Client: How does a binder grip a site made of extended backbone, with greasy side chains along its strands and small or polar residues in the loops? That is the problem posed by serine O-acetyltransferase from Phocaeicola vulgatus.

The target sequence is: MRCGKMGKVLPYLPPPIFSQTTLYIKMLSKNAGGGMVINHGHSVEINASCIGKNFHCFQNVTIGTTNSPIGPTIGDNVFVGAGAVIMGNIKIGNNVKIGANAIVTQDLPDNCTVVTKGSCIVRLSGEKVRIDL

The starting minibinder, 73 residues long, is: EEPYEPIFIDADGDKLIITLPKDEPQTNRFEFDGFSISIEVDNNDISVDITSDDDDKKMTAEIDGDTVTFTLQ

The predicted pose of the binder on its target:
């Protein structure tokens, strides 16, 4: 049992910011499919309802809830690039690749790849331009 | 710069198996099945803290090298 006054009286408060937490995962163990790999597990937070087999993500990934305590349901063979955000009571299909810094707030079908729009140059030598990178 | 090895997490029935790099100081927190788990790596040593919100539930941890195996009793 967690000691101190938290265990009985208050809902869990997040740990103090000065904690050195590198990785935080909250889910039922029966809902984790195995074969999970987390490269550079810095600033990774995962609060998912279910994650299938062979999930793979990089650093600075946030998977979490929004207005409901129900988090994402994620299928098998999903890859999540660094800095991506997956939020809400949504379903991510099987064999999905989510590119770096992508923001996913809607269901994704099986066998897809999501990327962000990328950067563009909007000023070059003092002139206003638009050059997609 | 890729100084860190991956963290591997497997689930196998009543077991949760976590392999992590021992040469990289880190604190990894997990909330599984009503248990709060903290795994701390420091000085190439792994330490584990487990607490529960229910006295009737038991979870044990076994550390073998760079691998921690949690078993739900």

Consultant: Exposed backbone needs hydrogen-bond partners, and nonpolar side chains need cover from water. Every structure and outcome we discuss is computed, not measured.

In the starting model, Ile7 and Ile9 of the binder's first strand pair with the target backbone at Gly35, Met36 and Ile38. Thr27, Arg29 and Glu31 of its third strand pair with the target stretch from Thr22 to Met27, while binder Phe30 and Phe32 cover nonpolar side chains there. This design is our initial baseline.

Client: What does Ile9Tyr do in the binder's first strand?

Consultant: Predicted affinity decreases sharply. Ile9 makes backbone hydrogen bonds with target Gly35 and Met36 and rests against Met36. With tyrosine, the model finds no reliable placement for the binder, so there are no new contacts to inspect. The large ring plausibly does not fit between the paired chains.

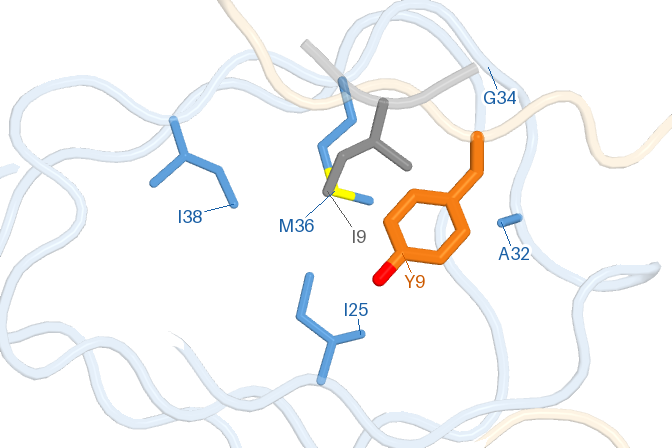
Ile9Tyr is overlaid on the baseline pose, with the old side chain gray, the new one orange, and target residues including Ile25, Met36 and Ile38 blue. These views use one predicted model apiece and draw its polar contacts as dashes; the description keeps to bonds found in a majority of the models.

Client: How does the candidate Asp10Glu + Phe30Trp fare?

Consultant: It is predicted to bind far worse. In the baseline, Asp10 hydrogen-bonds to the backbone of target Gly35, and Phe30 lies against target Leu23 and Ile25. The candidate has no dependable bound structure. Both edits add size and could crowd the interface, but I cannot assign the loss to either alone.

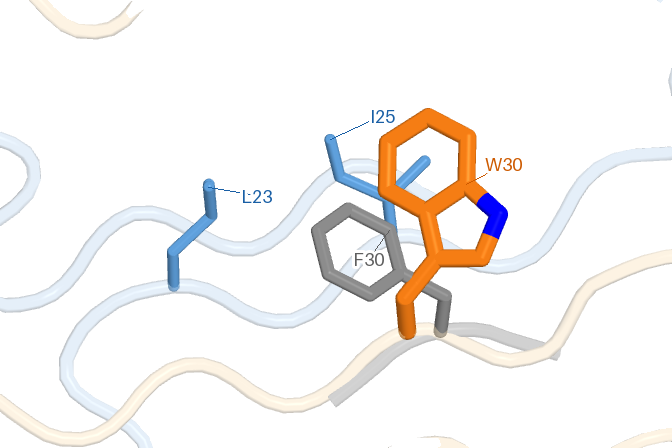
Phe30Trp is shown beside target Leu23 and Ile25.

Client: What about Ile9Lys?

Consultant: That is expected to hurt badly. The strand pairing with target Gly35 and Met36 gives way to an uncertain docking. Lysine puts a charge where isoleucine meets a methionine, and burying a charge without a partner is a likely cost.

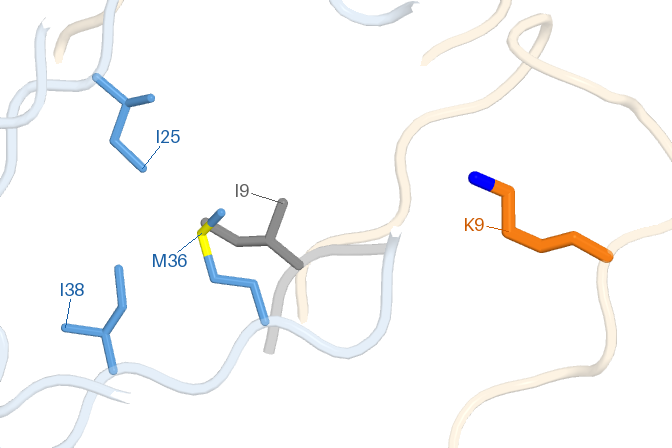
Ile9Lys is superimposed on the baseline pose near target Ile25, Met36 and Ile38.

Client: And Asp55Met, in a binder loop?

Consultant: It is predicted to be neutral, so the baseline stays. Neither aspartate nor methionine keeps a lasting contact with the target, so the added nonpolar surface apparently has nothing to cover.

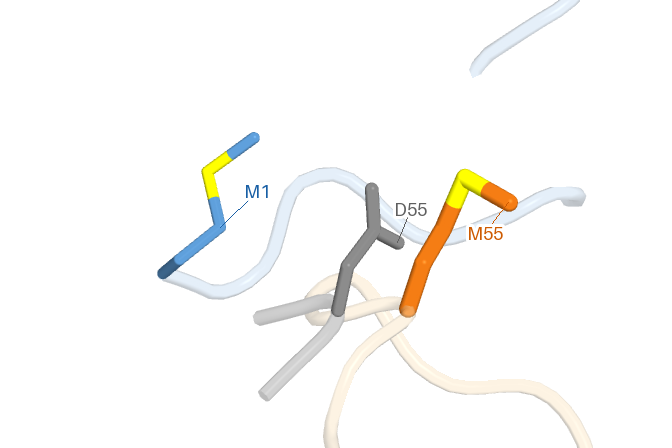
Asp55Met is shown with target Met1.

Client: Does Glu40Gln, on the binder's fourth strand, matter?

Consultant: Predicted affinity is essentially unchanged, and the edit is not kept. It removes a negative charge while preserving shape, but neither side chain engages the target consistently.

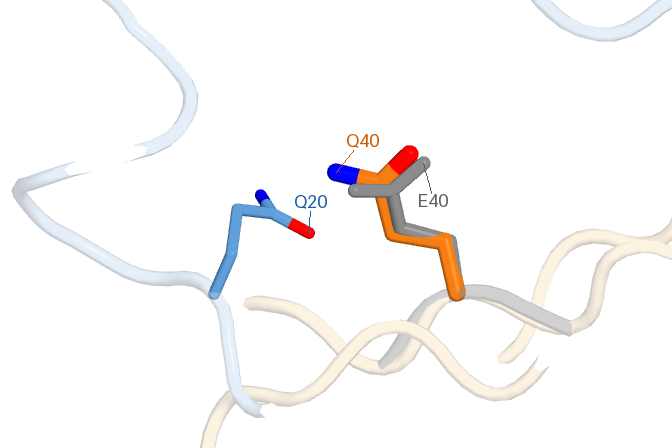
Glu40Gln appears near target Gln20, with the baseline binder overlaid on the candidate's pose.

Client: What happens with Ala11Pro on the first strand?

Consultant: By the model, this candidate is much less likely to bind. Ala11 only grazes target Ser29, Ala32 and Gly34, yet with proline no convincing complex forms. Proline lacks an amide hydrogen and restricts backbone angles, so it may distort the strand just beyond the segment that pairs with the target.

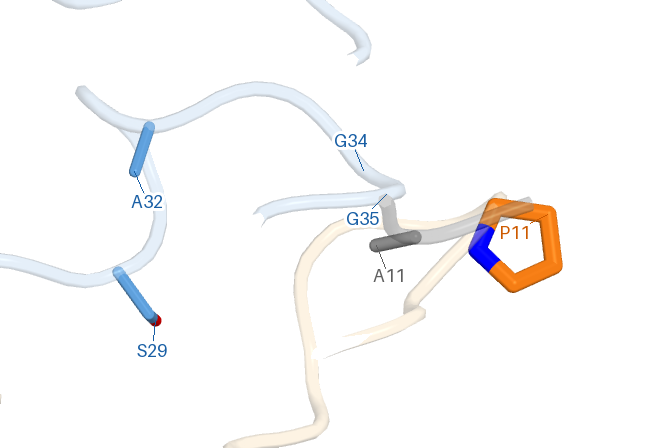
Ala11Pro is shown among target Ser29, Ala32, Gly34 and Gly35.

Client: How about Asp10Gln + Thr27Ser?

Consultant: The pair is predicted to be neutral and is not carried forward. Gln10 gives up the aspartate's hydrogen bond to target Gly35 and only brushes Gly34 and Gly35. Ser27 keeps the backbone pairing with target Thr22 and adds a hydrogen bond from its backbone to that residue, while binder Phe32 gains contact with target Ser29. Gains and losses may cancel.

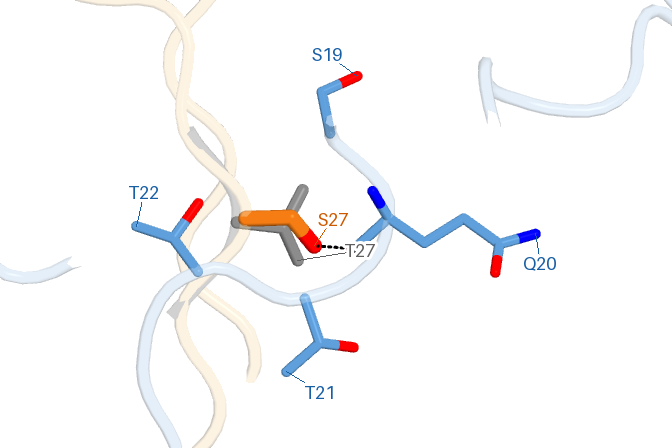
Thr27Ser is shown by target Ser19 through Thr22, with the baseline binder superimposed on the candidate's pose.

Client: What of Arg29Pro in the third strand?

Consultant: It is predicted to be strongly deleterious. Arg29 lies along target Thr21 and Tyr24, and its backbone hydrogen-bonds with target Leu23 and Ile25. The proline candidate cannot be placed with confidence. The likely cause is that proline cannot donate a backbone hydrogen bond in the middle of this pairing, though losing the arginine's packing could contribute.

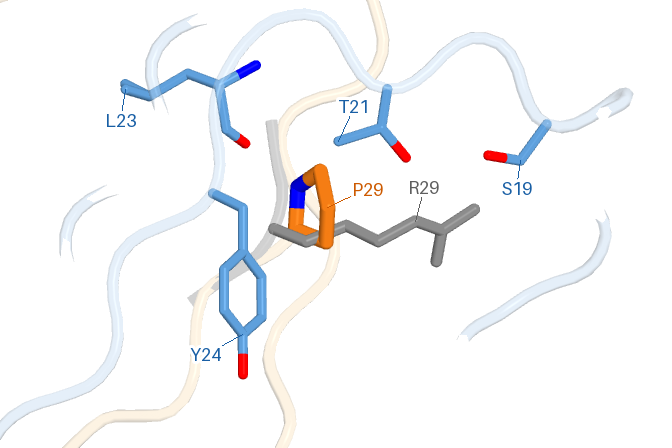
Arg29Pro is overlaid on the baseline pose beside target Thr21, Leu23 and Tyr24.

Client: And Ile9Thr + Thr51Glu?

Consultant: Predicted affinity decreases steeply, and the bound arrangement becomes uncertain. Thr51, on the binder's fifth strand, has no stable target contact to lose, whereas Ile9 sits against target Met36. Threonine keeps isoleucine's branching but is smaller and polar. The other edits at position 9 make it my suspect, although this pair does not isolate it.

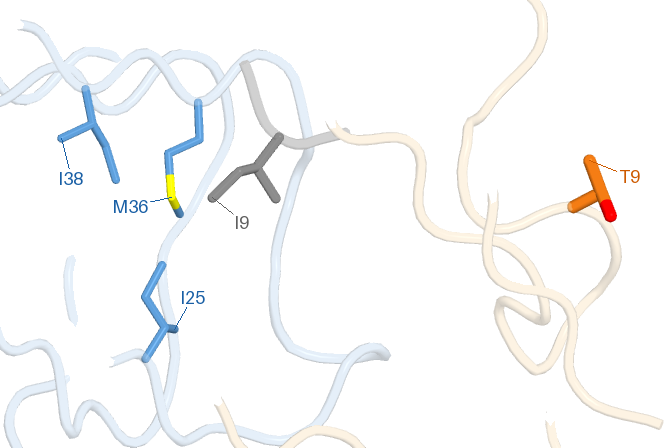
Ile9Thr is placed on the baseline pose near target Ile25, Met36 and Ile38.

Client: What does Ser52Glu do on the fifth strand?

Consultant: It is expected neither to help nor to hurt, so the starting design remains the baseline. Neither residue holds on to the target. Elsewhere, the backbone hydrogen bond between binder Ile9 and target Gly35 disappears, which suggests that this particular bond is dispensable.

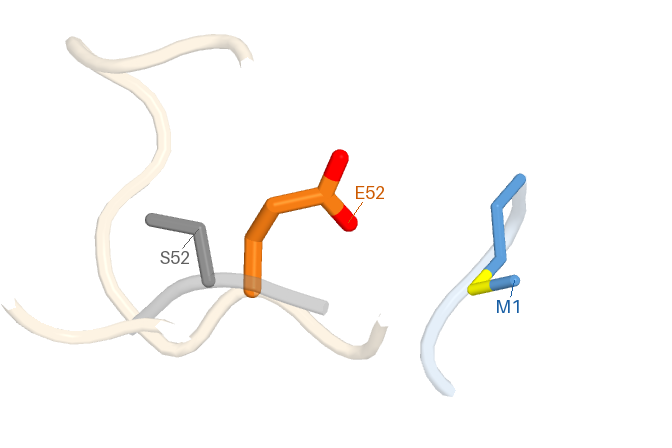
Ser52Glu is shown with target Met1.

Client: What about Glu1Ser + Pro3Tyr, at the binder's N-terminus?

Consultant: This candidate is predicted to bind better, and it becomes the baseline. Neither loop position has a persistent target contact before or after, so the contacts do not explain the gain. The pair removes a negative charge and a backbone restraint, but neither edit can be credited separately.

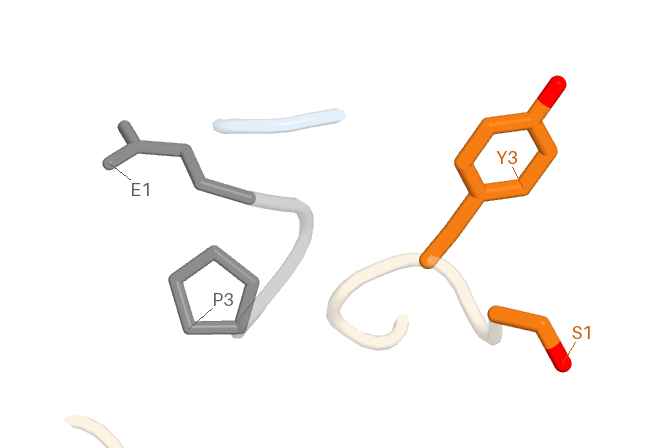
Glu1Ser + Pro3Tyr is shown with the earlier binder overlaid on the candidate's pose and no target residue near enough to draw.

Client: On that baseline, how does Thr27Trp do?

Consultant: Predicted affinity stays about level, and threonine is retained. The backbone pairing at this position shifts from target Thr22 to Thr21. Binder Arg29 loses a hydrogen bond to target Thr21, and binder Ile9 loses its bond to target Gly35. Since serine and tryptophan are both tolerated, position 27 seems to work mainly through its backbone.

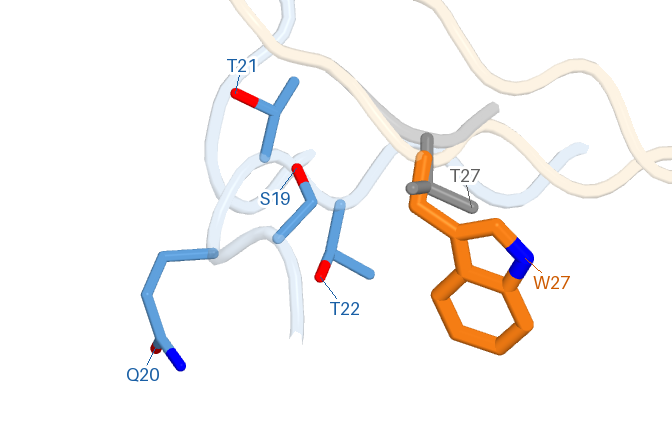
Thr27Trp is shown beside target Ser19, Gln20, Thr21 and Thr22.

Client: And Asp10Thr by itself?

Consultant: It is expected to hurt, so aspartate stays. Thr10 merely skims target Gly34 and Gly35, losing the aspartate's hydrogen bond to Gly35, and the backbone bond from binder Ile9 to Gly35 goes too. Each loss is tolerated in other candidates, so the cost may come from losing them together, or from threonine's branched shape beside this glycine-rich stretch.

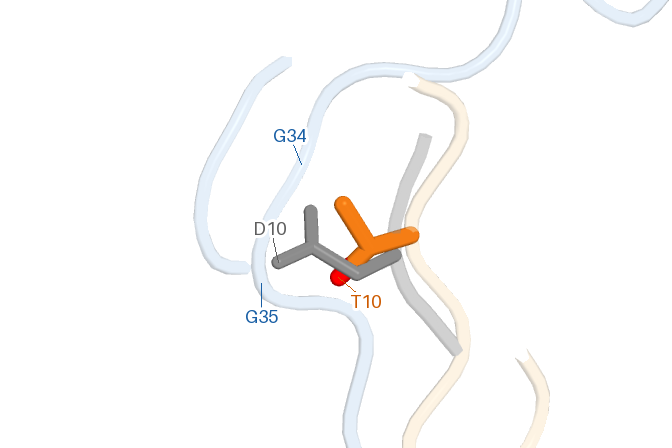
Asp10Thr is shown next to target Gly34 and Gly35.

Client: What does Ala11Val do?

Consultant: It is predicted to be beneficial and joins the baseline. Valine makes the same glancing contacts as alanine with target Ser29, Ala32 and Gly34, and binder Phe32 loses its contact with target Ile25, so added packing is not an evident explanation. Valine favors strand geometry and may steady the first strand. That would also fit the opposite result with proline.

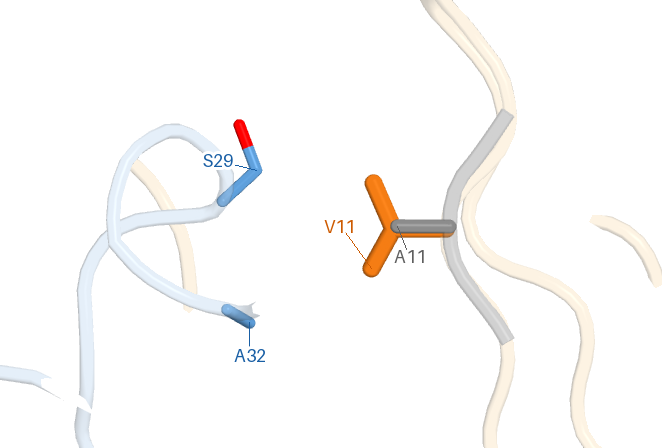
Ala11Val is shown near target Ser29 and Ala32.

Client: How about Phe32Met in the third strand?

Consultant: Predicted affinity increases, and this edit is carried forward. In the baseline it is made from, Phe32 lies against target Met27, Leu28 and Ser29, whereas Met32 contacts only Met27. A flexible side chain may settle against that methionine with less strain than a rigid ring, though the contacts alone do not establish why it is preferred.

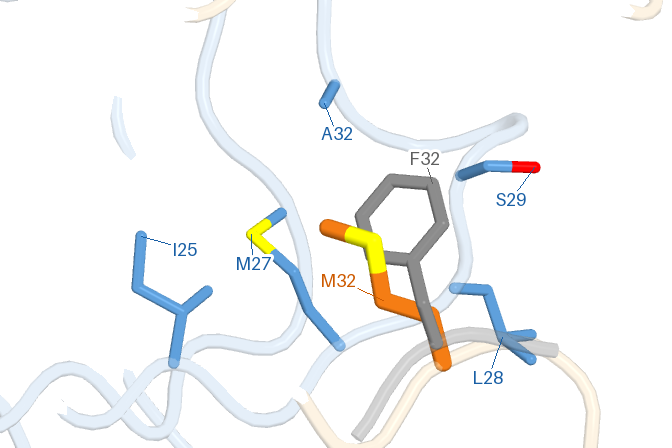
Phe32Met is shown among target Ile25, Met27, Leu28, Ser29 and Ala32.

Client: And Asn28Ser + Leu72Ile?

Consultant: By the model, the candidate is about as likely to bind as the baseline, and neither edit is kept. Ser28 still rests against target Leu23 but lacks the asparagine's hydrogen bond to its backbone. Position 72, on the binder's seventh strand, scarcely reaches target Ser29 either way. Binder Val11 gains packing with target Ser29 and binder Thr27 gains a backbone bond with target Leu23, while binder Phe30 loses contact with Leu23. These shifts may offset one another.

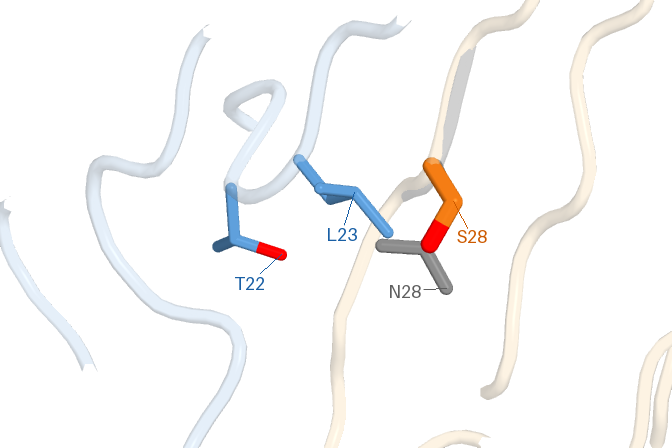
Asn28Ser is shown beside target Thr22 and Leu23.

Client: Which design comes out best overall?

Consultant: The one carrying Glu1Ser + Pro3Tyr + Ala11Val + Phe32Met. It is predicted to bind far better than the start, and its interface is modelled with confidence.

Its sequence is: SEYYEPIFIDVDGDKLIITLPKDEPQTNRFEMDGFSISIEVDNNDISVDITSDDDDKKMTAEIDGDTVTFTLQ

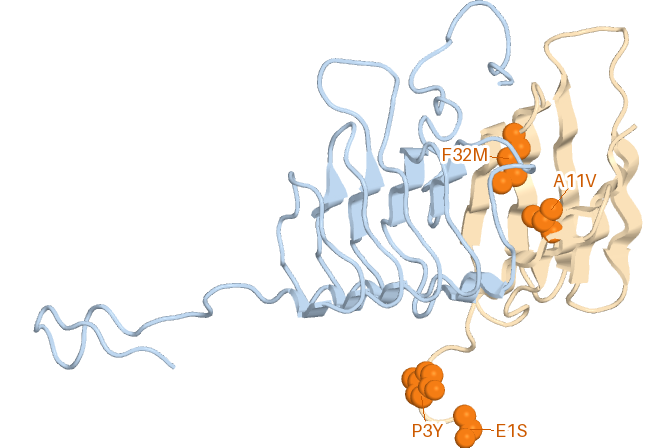
The final complex shows the target in pale blue and the binder in pale orange, with orange spheres for the side chains changed by Glu1Ser + Pro3Tyr + Ala11Val + Phe32Met.

Client: So what does this target want from a binder?

Consultant: The predictions favor strands that pair with its backbone and cover its nonpolar side chains. On the binder's first strand, Ile7 and Ile9 carry the pairing and meet target Leu23 and Met36, respectively, while Phe8 covers target Val37. On the third, Thr27, Arg29 and Glu31 carry the pairing, and Phe30 covers target Leu23 and Ile25. At the edges, binder Asp10 and Asp33 hydrogen-bond to target Gly35 and Ser29.

Among the binder side chains compared, the predictions favor nonpolar isoleucine at 9, aspartate over threonine at 10, strand-forming valine at 11 and flexible methionine at 32. Ser1 and Tyr3 are favored as a pair, for unclear reasons. Position 27 accepts both small and large side chains, and the edits at 40, 52 and 55 make little difference. The predictions argue against proline in either pairing strand, against a bulky ring or a charge at 9, probably against a small polar residue there too, and against enlarging positions 10 and 30 together.